The target is a ricin B lectin domain-containing protein from Leucocoprinus birnbaumii, possibly a single domain of it: MLAKIPLTILSLSALAAAQTIQICNQYSIYCIRMETLLPQPGDPAVWFPPSMWYAQRWIFTDDGYLINGHSGLVLEAPVNSKGNLIKGKGLVMKEQVAGALNQQWKFDDKKRFVSKKNESMAISGRNGVVKQAYSPLALYPANDTDPNQVFRYYGVMPQVFGTELKCKNILGERGDGLCPNQ

The starting design is a 63-residue minibinder: MSTKEIIKKLKKILKALKNQKKSLKNSPDAGSPDTKIKIKNAKLEIGHTKKKIKKSEKKLKKE

The predicted pose of the binder on its target:
Amino acid sequence: MLAKIPLTILSLSALAAAQTIQICNQYSIYCIRMETLLPQPGDPAVWFPPSMWYAQRWIFTDDGYLINGHSGLVLEAPVNSKGNLIKGKGLVMKEQVAGALNQQWKFDDKKRFVSKKNESMAISGRNGVVKQAYSPLALYPANDTDPNQVFRYYGVMPQVFGTELKCKNILGERGDGLCPNQ
Amino acid sequence: MSTKEIIKKLKKILKALKNQKKSLKNSPDAGSPDTKIKIKNAKLEIGHTKKKIKKSEKKLKKE
Repeated sequence: MLAKIPLTILSLSALAAAQTIQICNQYSIYCIRMETLLPQPGDPAVWFPPSMWYAQRWIFTDDGYLINGHSGLVLEAPVNSKGNLIKGKGLVMKEQVAGALNQQWKFDDKKRFVSKKNESMAISGRNGVVKQAYSPLALYPANDTDPNQVFRYYGVMPQVFGTELKCKNILGERGDGLCPNQ
Repeated sequence: MSTKEIIKKLKKILKALKNQKKSLKNSPDAGSPDTKIKIKNAKLEIGHTKKKIKKSEKKLKKE
């Protein structure tokens, strides 16, 4: 059905041209991922040790979306009823909304991911500390001395099992992202 | 996706994670540092998936 081929197919084509990345804290063993291997919109983004799961793979688009390679959902900073970012609020996975500044990020010259909605607010550990796997990501004022706000990211090779870039989620289904596998 | 469907898929994920952990533990490389890390990560994922199943089951009872 032509009507069922949504704008996401065009987004998938753009995502296939963009490099997938792994995003990790510079000063710890933790990287950014979605909470589960079966993400639902509204589910939290969390810290987790490095792995090859697509739940830890992202596309950072030219217009600033961080699209999860497993789910196709984007990283969002929630807003209050006035439309403002909320200090200390947990970051969540959501369907992409064109032009939604609270879903768009900038990687700044201090290696922080700041929100395009308010560039004084950065991705951080909740309560300023990353202590364990599944700790939630949170939004806090950008702080040059906070090691939990400093990231590195780098390209991640496609799944290397076999010569095909076939990835299936852990259920054996194709996921919604770039290459839904493991 | 309904709550029932979510629970069904999470249980399938849990079974696959348990099989993955078992395969890693039974591999010739089970003692290597890389394999030990993979086993630890599988254990973390299993525990968390069990928690999500329990939470979803409680939600289903309230529906």

The site consists mostly of target loops, along with the strand residues Arg33 and Phe48. On the binder's first helix, Ile6, Lys9, Leu10, Ile13 and Ala16 lie against the target's Gln40, Leu38, Leu37, Leu171 and Ile170. On its second, Asn41 and Leu44 cover the target's Phe48, while Glu45, His48 and Lys52 make polar contacts with the target's Arg33 and Glu35.

Everything said here about structures and binding comes from computational prediction, not measurement. Each step alters the binder and is compared with the baseline, the best design up to that point.

The first step makes the change E45K, and the predicted effect is negative. The binder's Glu45 forms a salt bridge with the target's Arg33 and rests against its Leu37. Lysine probably turns that attraction into repulsion, although the variant cannot be placed reliably on the target.

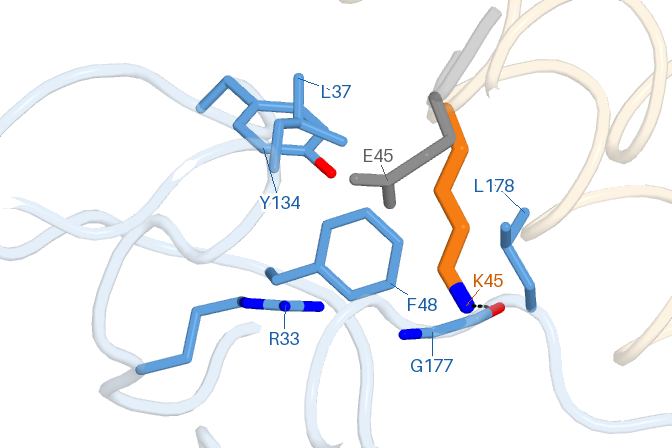
E45K near the target's Arg33, Leu37 and Tyr134, with the old side chain gray, the new one orange and target residues blue. Each close-up shows one of several predicted models, with close polar atoms joined by dashes; the text counts only contacts that most of the models share.

With L44F and H48I together, the modelled interaction gets weaker. The binder's Leu44 sits on the target's Phe48, and its His48 hydrogen-bonds to the target's Glu35, a bond isoleucine cannot supply. The variant's position is uncertain, and either change could be responsible.

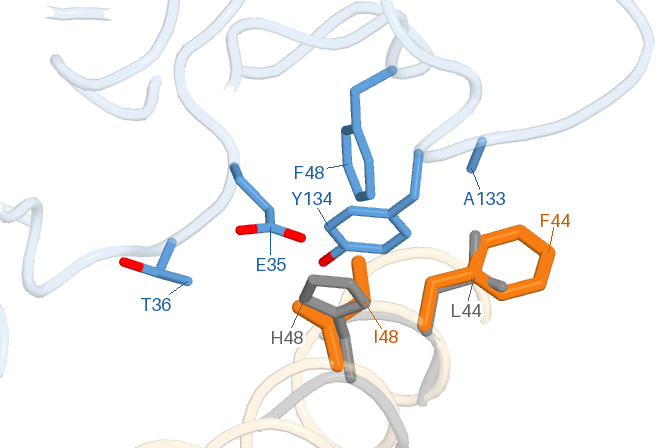
L44F and H48I, laid onto the earlier pose, with the target's Glu35, Phe48 and Tyr134.

Pairing A16Q with D34W brings a predicted gain. The binder's position 16 gives up its contact with the target's Ile170, while position 34, previously without a steady partner, now lays a tryptophan against the target's Met52. That nonpolar contact is a plausible cause, but neither change is tested alone. Both enter the baseline.

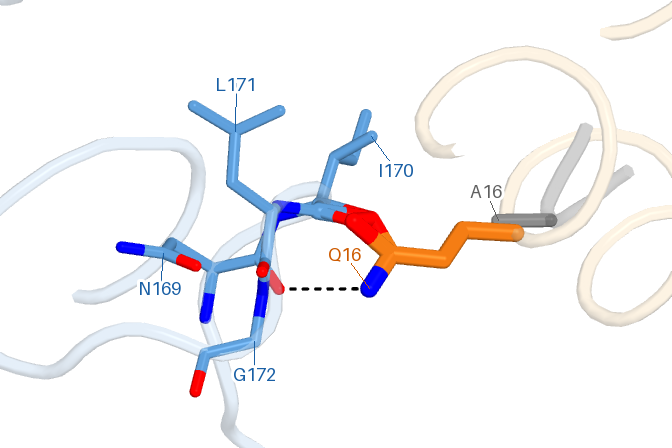
A16Q beside the target's Asn169, Ile170 and Leu171.

The next step combines N41Q and E45Y, for a large predicted loss. In the baseline, the binder's Asn41 hydrogen-bonds to the backbone of the target's Pro50, and Glu45 bonds to the target's Arg33 and Tyr134. Glutamine lengthens the first side chain and tyrosine removes the charge of the second. Either could spoil the fit, but no dependable pose emerges to show how.

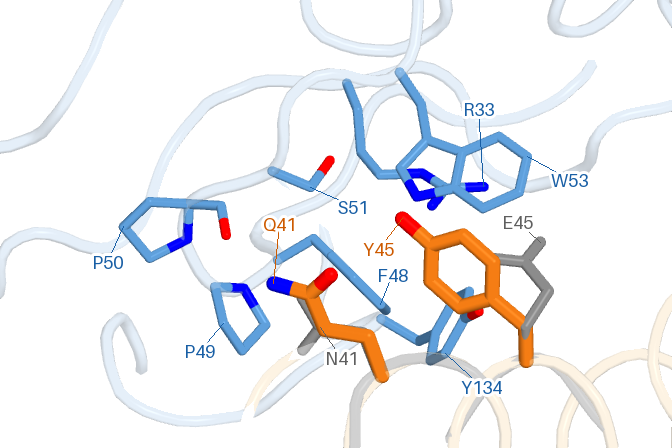
N41Q and E45Y, laid onto the earlier pose, with the target's Arg33, Pro50 and Tyr134.

The design carrying Q20M and L44F is predicted to bind more weakly. The binder's Met20 keeps its predecessor's contact with the target's Trp53 and adds Pro180, while Phe44 extends from the target's Phe48 and Pro49 to Ala133. The extra packing leaves the loss unexplained.

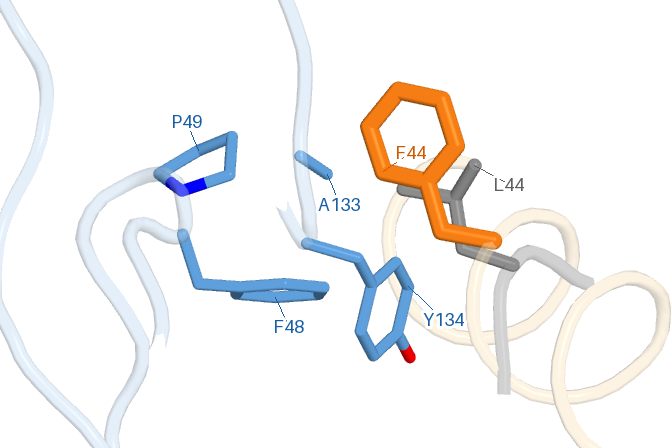
L44F with the target's Phe48, Pro49 and Ala133.

For Q20E with I37M, the predicted effect is positive. The binder's Glu20 leaves the target's Trp53 and only brushes Leu178, and Met37 makes a faint new contact with the target's Pro50. The binder also shifts, bringing its Asn41 and Glu45 against Trp53. That rearrangement may matter more than either new side chain's own contacts. Both changes are kept.

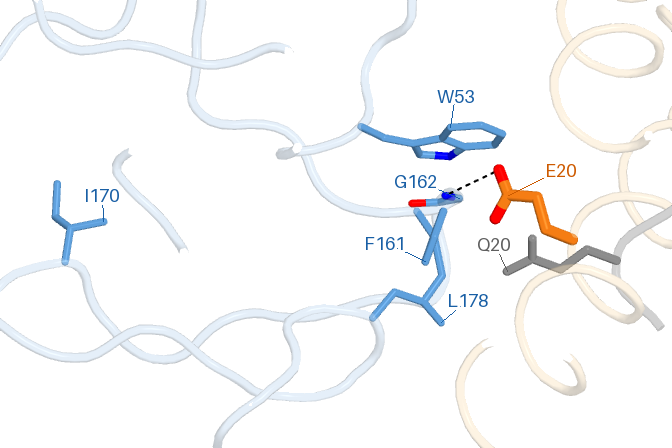
Q20E with the target's Trp53, Phe161, Gly162 and Leu178.

On its own, E45Q makes the modelled interaction much weaker. The binder's Gln45 still hydrogen-bonds to the target's Arg33, but the salt bridge is gone. In a shifted pose it meets the target's Phe48 in place of Leu37, Trp53 and Tyr134, and the binder's Asn41 also leaves Trp53. Because glutamine is nearly the same shape as glutamate, the negative charge appears to be what counts.

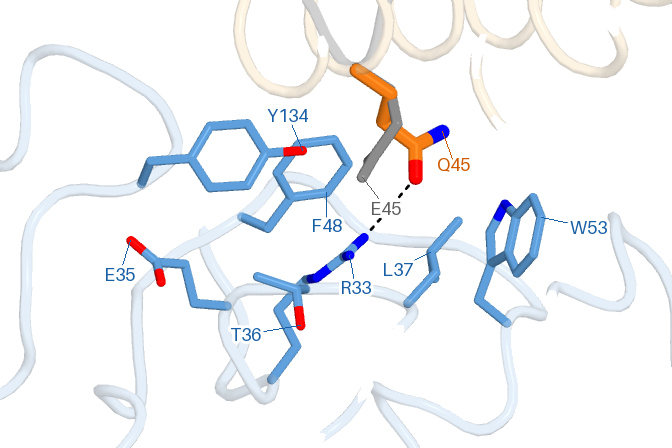
E45Q with the target's Arg33, Leu37, Phe48 and Trp53.

N41Y and K52R together give a predicted loss. The binder's Tyr41 lies on the target's Phe48 and Pro49, without asparagine's bond to the Pro50 backbone or its contact with Trp53. The binder's Arg52 keeps the salt bridge to the target's Glu35 and adds another to Asp43, but the pose moves and the binder's His48 loses its bond to Glu35. The new charge pair seems not to repay these lost bonds.

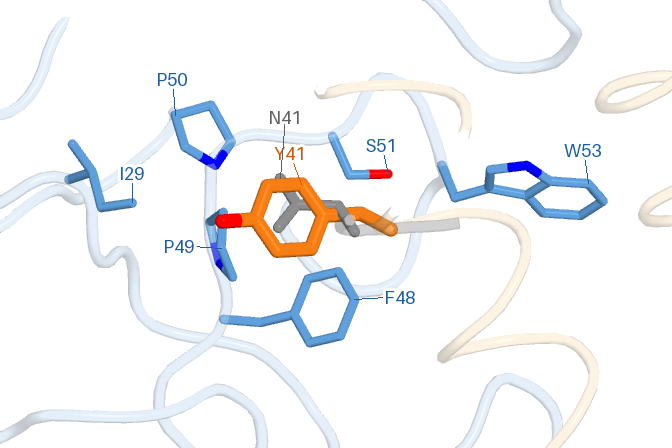
N41Y with the target's Phe48, Pro49, Pro50 and Trp53.

With K38Q alone, the design is predicted to bind more tightly. The binder's Lys38 merely grazes the target's Met52, whereas Gln38 hydrogen-bonds to the backbone of the target's Pro50. The binder adjusts so that its Trp34 rests on that proline too. A neutral amide probably suits this exposed backbone better than a long, charged side chain does. The change joins the baseline.

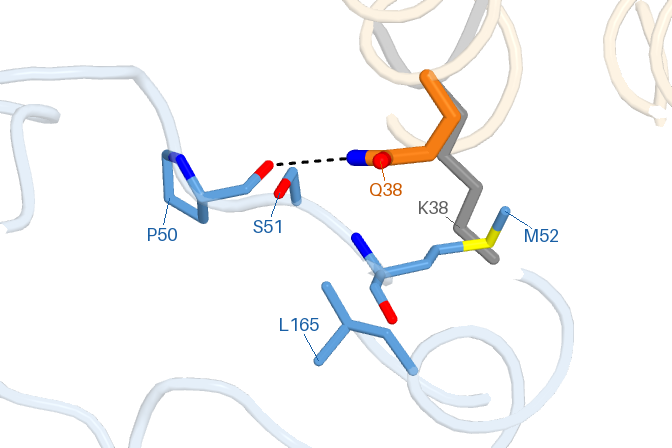
K38Q, with the old binder laid onto the new pose, near the target's Pro50, Ser51 and Met52.

When E45D is combined with H48L, the modelled interaction gets weaker. The binder's Asp45 preserves the salt bridge to the target's Arg33 and bonds to Tyr134, but Leu48 cannot hydrogen-bond to the target's Glu35. As the pose shifts, binder positions 41, 42 and 45 all come off the target's Trp53. Retaining the charge pair is not enough here.

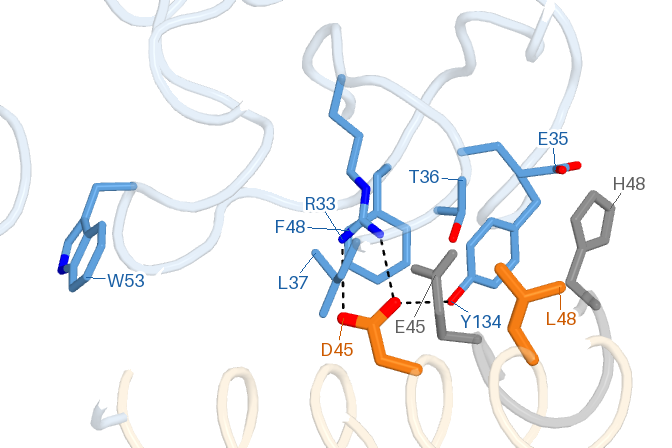
E45D and H48L with the target's Arg33, Glu35, Trp53 and Tyr134.

L10Y leaves predicted binding about the same. Tyrosine covers the target's Leu38 as leucine does, so this spot seems to accept a larger ring. The binder moves and sheds some packing on the target's Leu37 and Trp53, without evident cost. The baseline keeps Leu10.

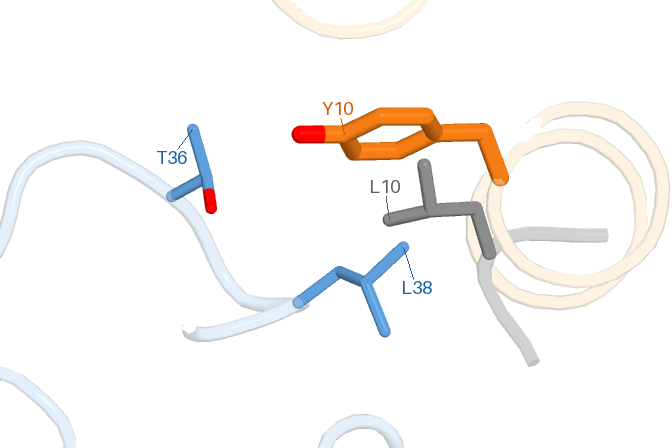
L10Y beside the target's Thr36 and Leu38.

Making L10Y together with K12Q has no appreciable predicted effect either. The binder's Tyr10 again lies on the target's Leu38, and position 12 has no lasting target contact as lysine or glutamine, which probably explains its indifference. Neither change is adopted.

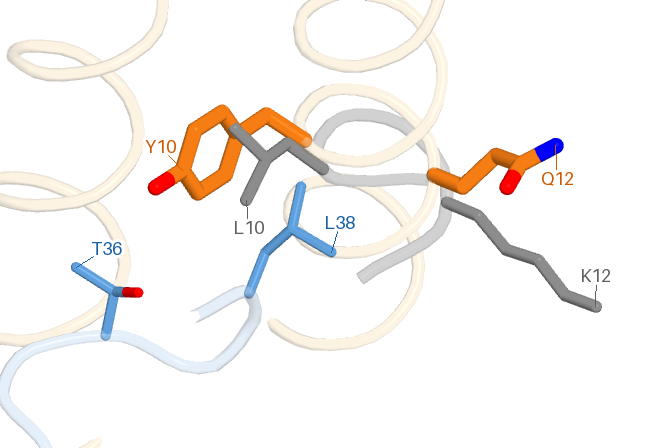
L10Y and K12Q, with the target's Thr36 and Leu38.

The predicted effect of L44D with E45D is negative. The binder's Asp45 still pairs with the target's Arg33, and both aspartates hydrogen-bond to the target's Tyr134. However, position 44 no longer covers the target's Phe48, the second helix slips off Trp53, and the binder's His48 loses its bond to Glu35. New packing by the first helix apparently fails to compensate.

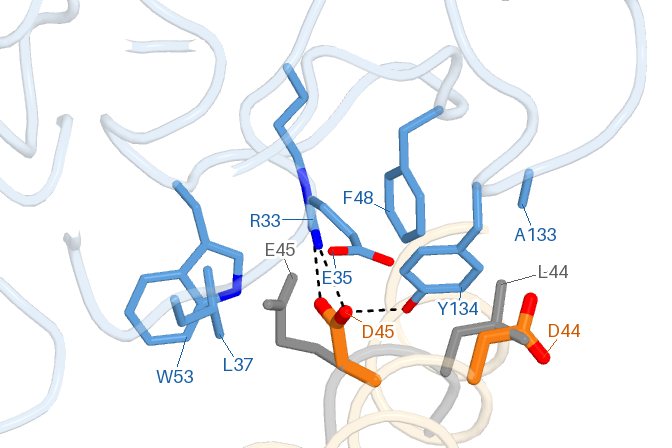
L44D and E45D with the target's Arg33, Phe48, Trp53 and Tyr134.

A large predicted loss follows from N41G with H48G. Removing these binder side chains removes their hydrogen bonds to the target's Pro50 and Glu35 and most of their packing. The binder repositions, and its Gln38 lets go of Pro50 as well. Glycine may also destabilize the helix, and the cost cannot be divided between the two changes.

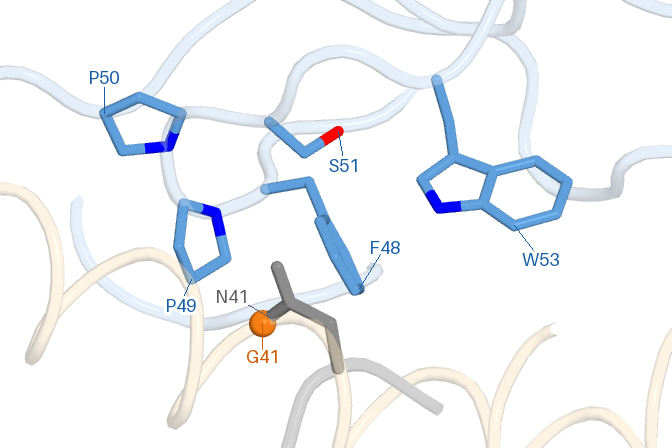
N41G with the target's Phe48, Pro50 and Trp53.

Taken alone, H48L is predicted to bind much more weakly. The binder's Leu48 still touches the target's Glu35 and Tyr134, but the hydrogen bond to Glu35 disappears, and the binder's Ala42 drifts off the target's Trp53. The acid likely needs a polar partner, which a similarly sized hydrocarbon cannot provide. The loss exceeds that of E45D with H48L, so aspartate may partly offset it, perhaps through its bonds to Tyr134.

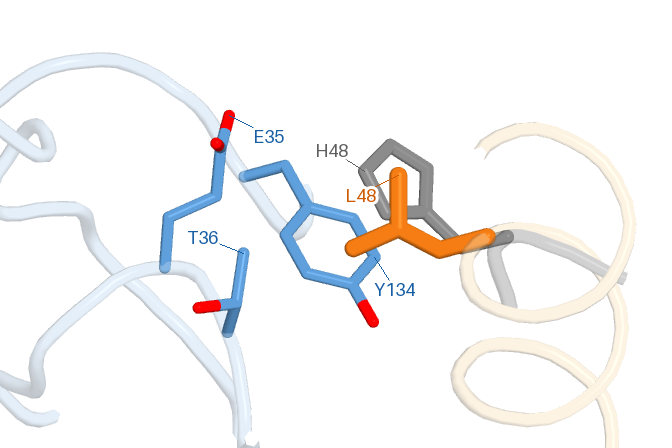
H48L, with the old binder laid onto the new pose, near the target's Glu35, Thr36 and Tyr134.

With E20R and E45F, the predicted effect is strongly negative. Arginine reverses the charge of a binder residue that lies against the target's Gly162, and phenylalanine cannot form a salt bridge with the target's Arg33. The variant has no trustworthy placement, so these explanations remain tentative.

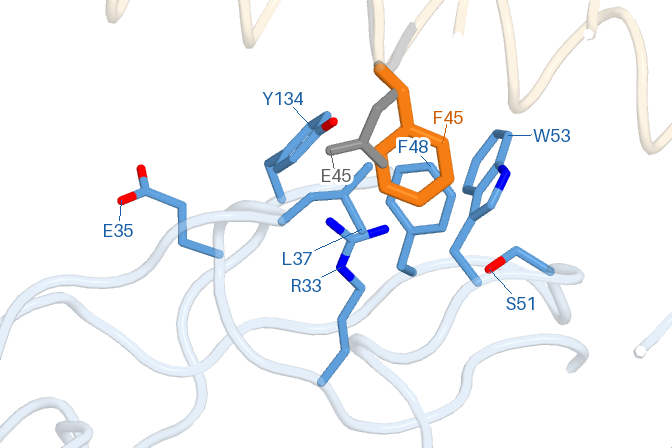
E45F, laid onto the earlier pose, with the target's Arg33, Leu37 and Trp53.

L24Y with E45F makes the modelled interaction far weaker, again with an unresolved pose. The binder's Leu24 has no regular contact with the target. Since this step and the previous one share E45F, leaving the target's Arg33 without its acid is the likeliest cause, though the change is never isolated.

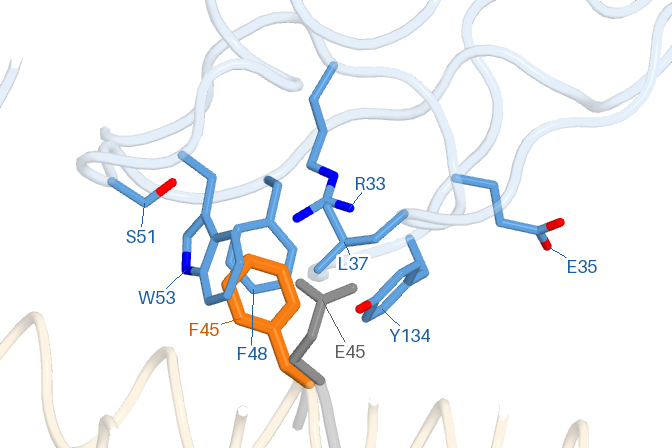
E45F with the target's Arg33, Glu35, Trp53 and Tyr134.

Combining L17N and K52R produces a predicted loss. The binder's Leu17 nestles among the target's Leu37, Trp53 and Phe161, a nonpolar patch that the polar asparagine scarcely engages. The binder's Arg52 trades lysine's salt bridge with the target's Glu35 for a hydrogen bond to Thr36. Either could account for the result.

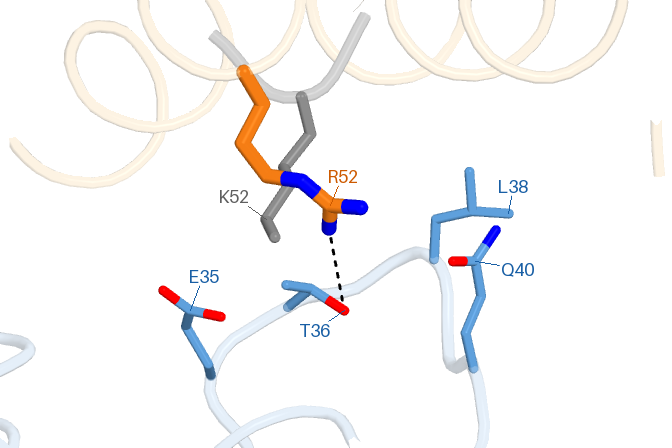
K52R with the target's Glu35, Thr36 and Leu38.

The best design overall carries A16Q, Q20E, D34W, I37M and K38Q. It is predicted to bind far more tightly than the starting design, with a confidently modelled interface: MSTKEIIKKLKKILKQLKNEKKSLKNSPDAGSPWTKMQIKNAKLEIGHTKKKIKKSEKKLKKE

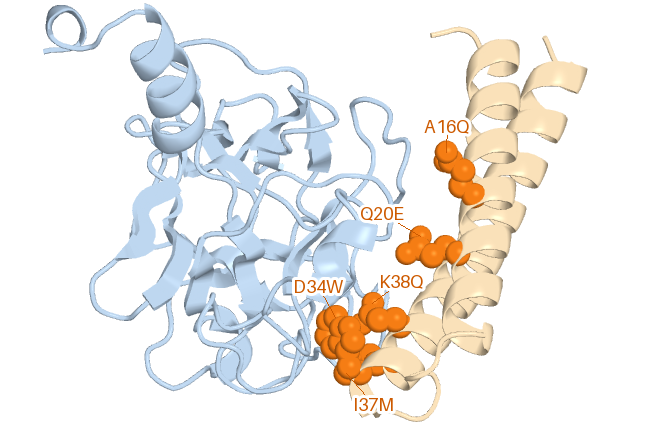
The whole final complex, with the target pale blue, the binder pale orange and side chains that differ from the start as orange spheres.

For this target, the predictions favor a polar core on the binder's second helix. Position 45 needs an acid facing the target's Arg33, preferably glutamate, and position 48 a hydrogen-bond donor such as histidine for the target's Glu35. Single changes support both. Lysine at 52 also pairs with Glu35, and amides at 38 and 41 bond to the target's Pro50 backbone, with the evidence most direct for Gln38.

Around that core, the favored design has nonpolar packing: the binder's Trp34 and Met37 on the target's Pro50, Leu44 on Phe48, Ile13 on Leu37, and Leu17 among Leu37, Trp53 and Phe161. Binder position 10 accepts leucine or tyrosine, and position 12 appears tolerant.

The predictions argue most clearly against a neutral or positive residue at binder position 45 and a nonpolar one at 48. Replacing Leu17, Asn41, Leu44 or Lys52 also accompanies predicted losses, though only in paired changes, and extra contacts alone are no sign of tighter predicted binding.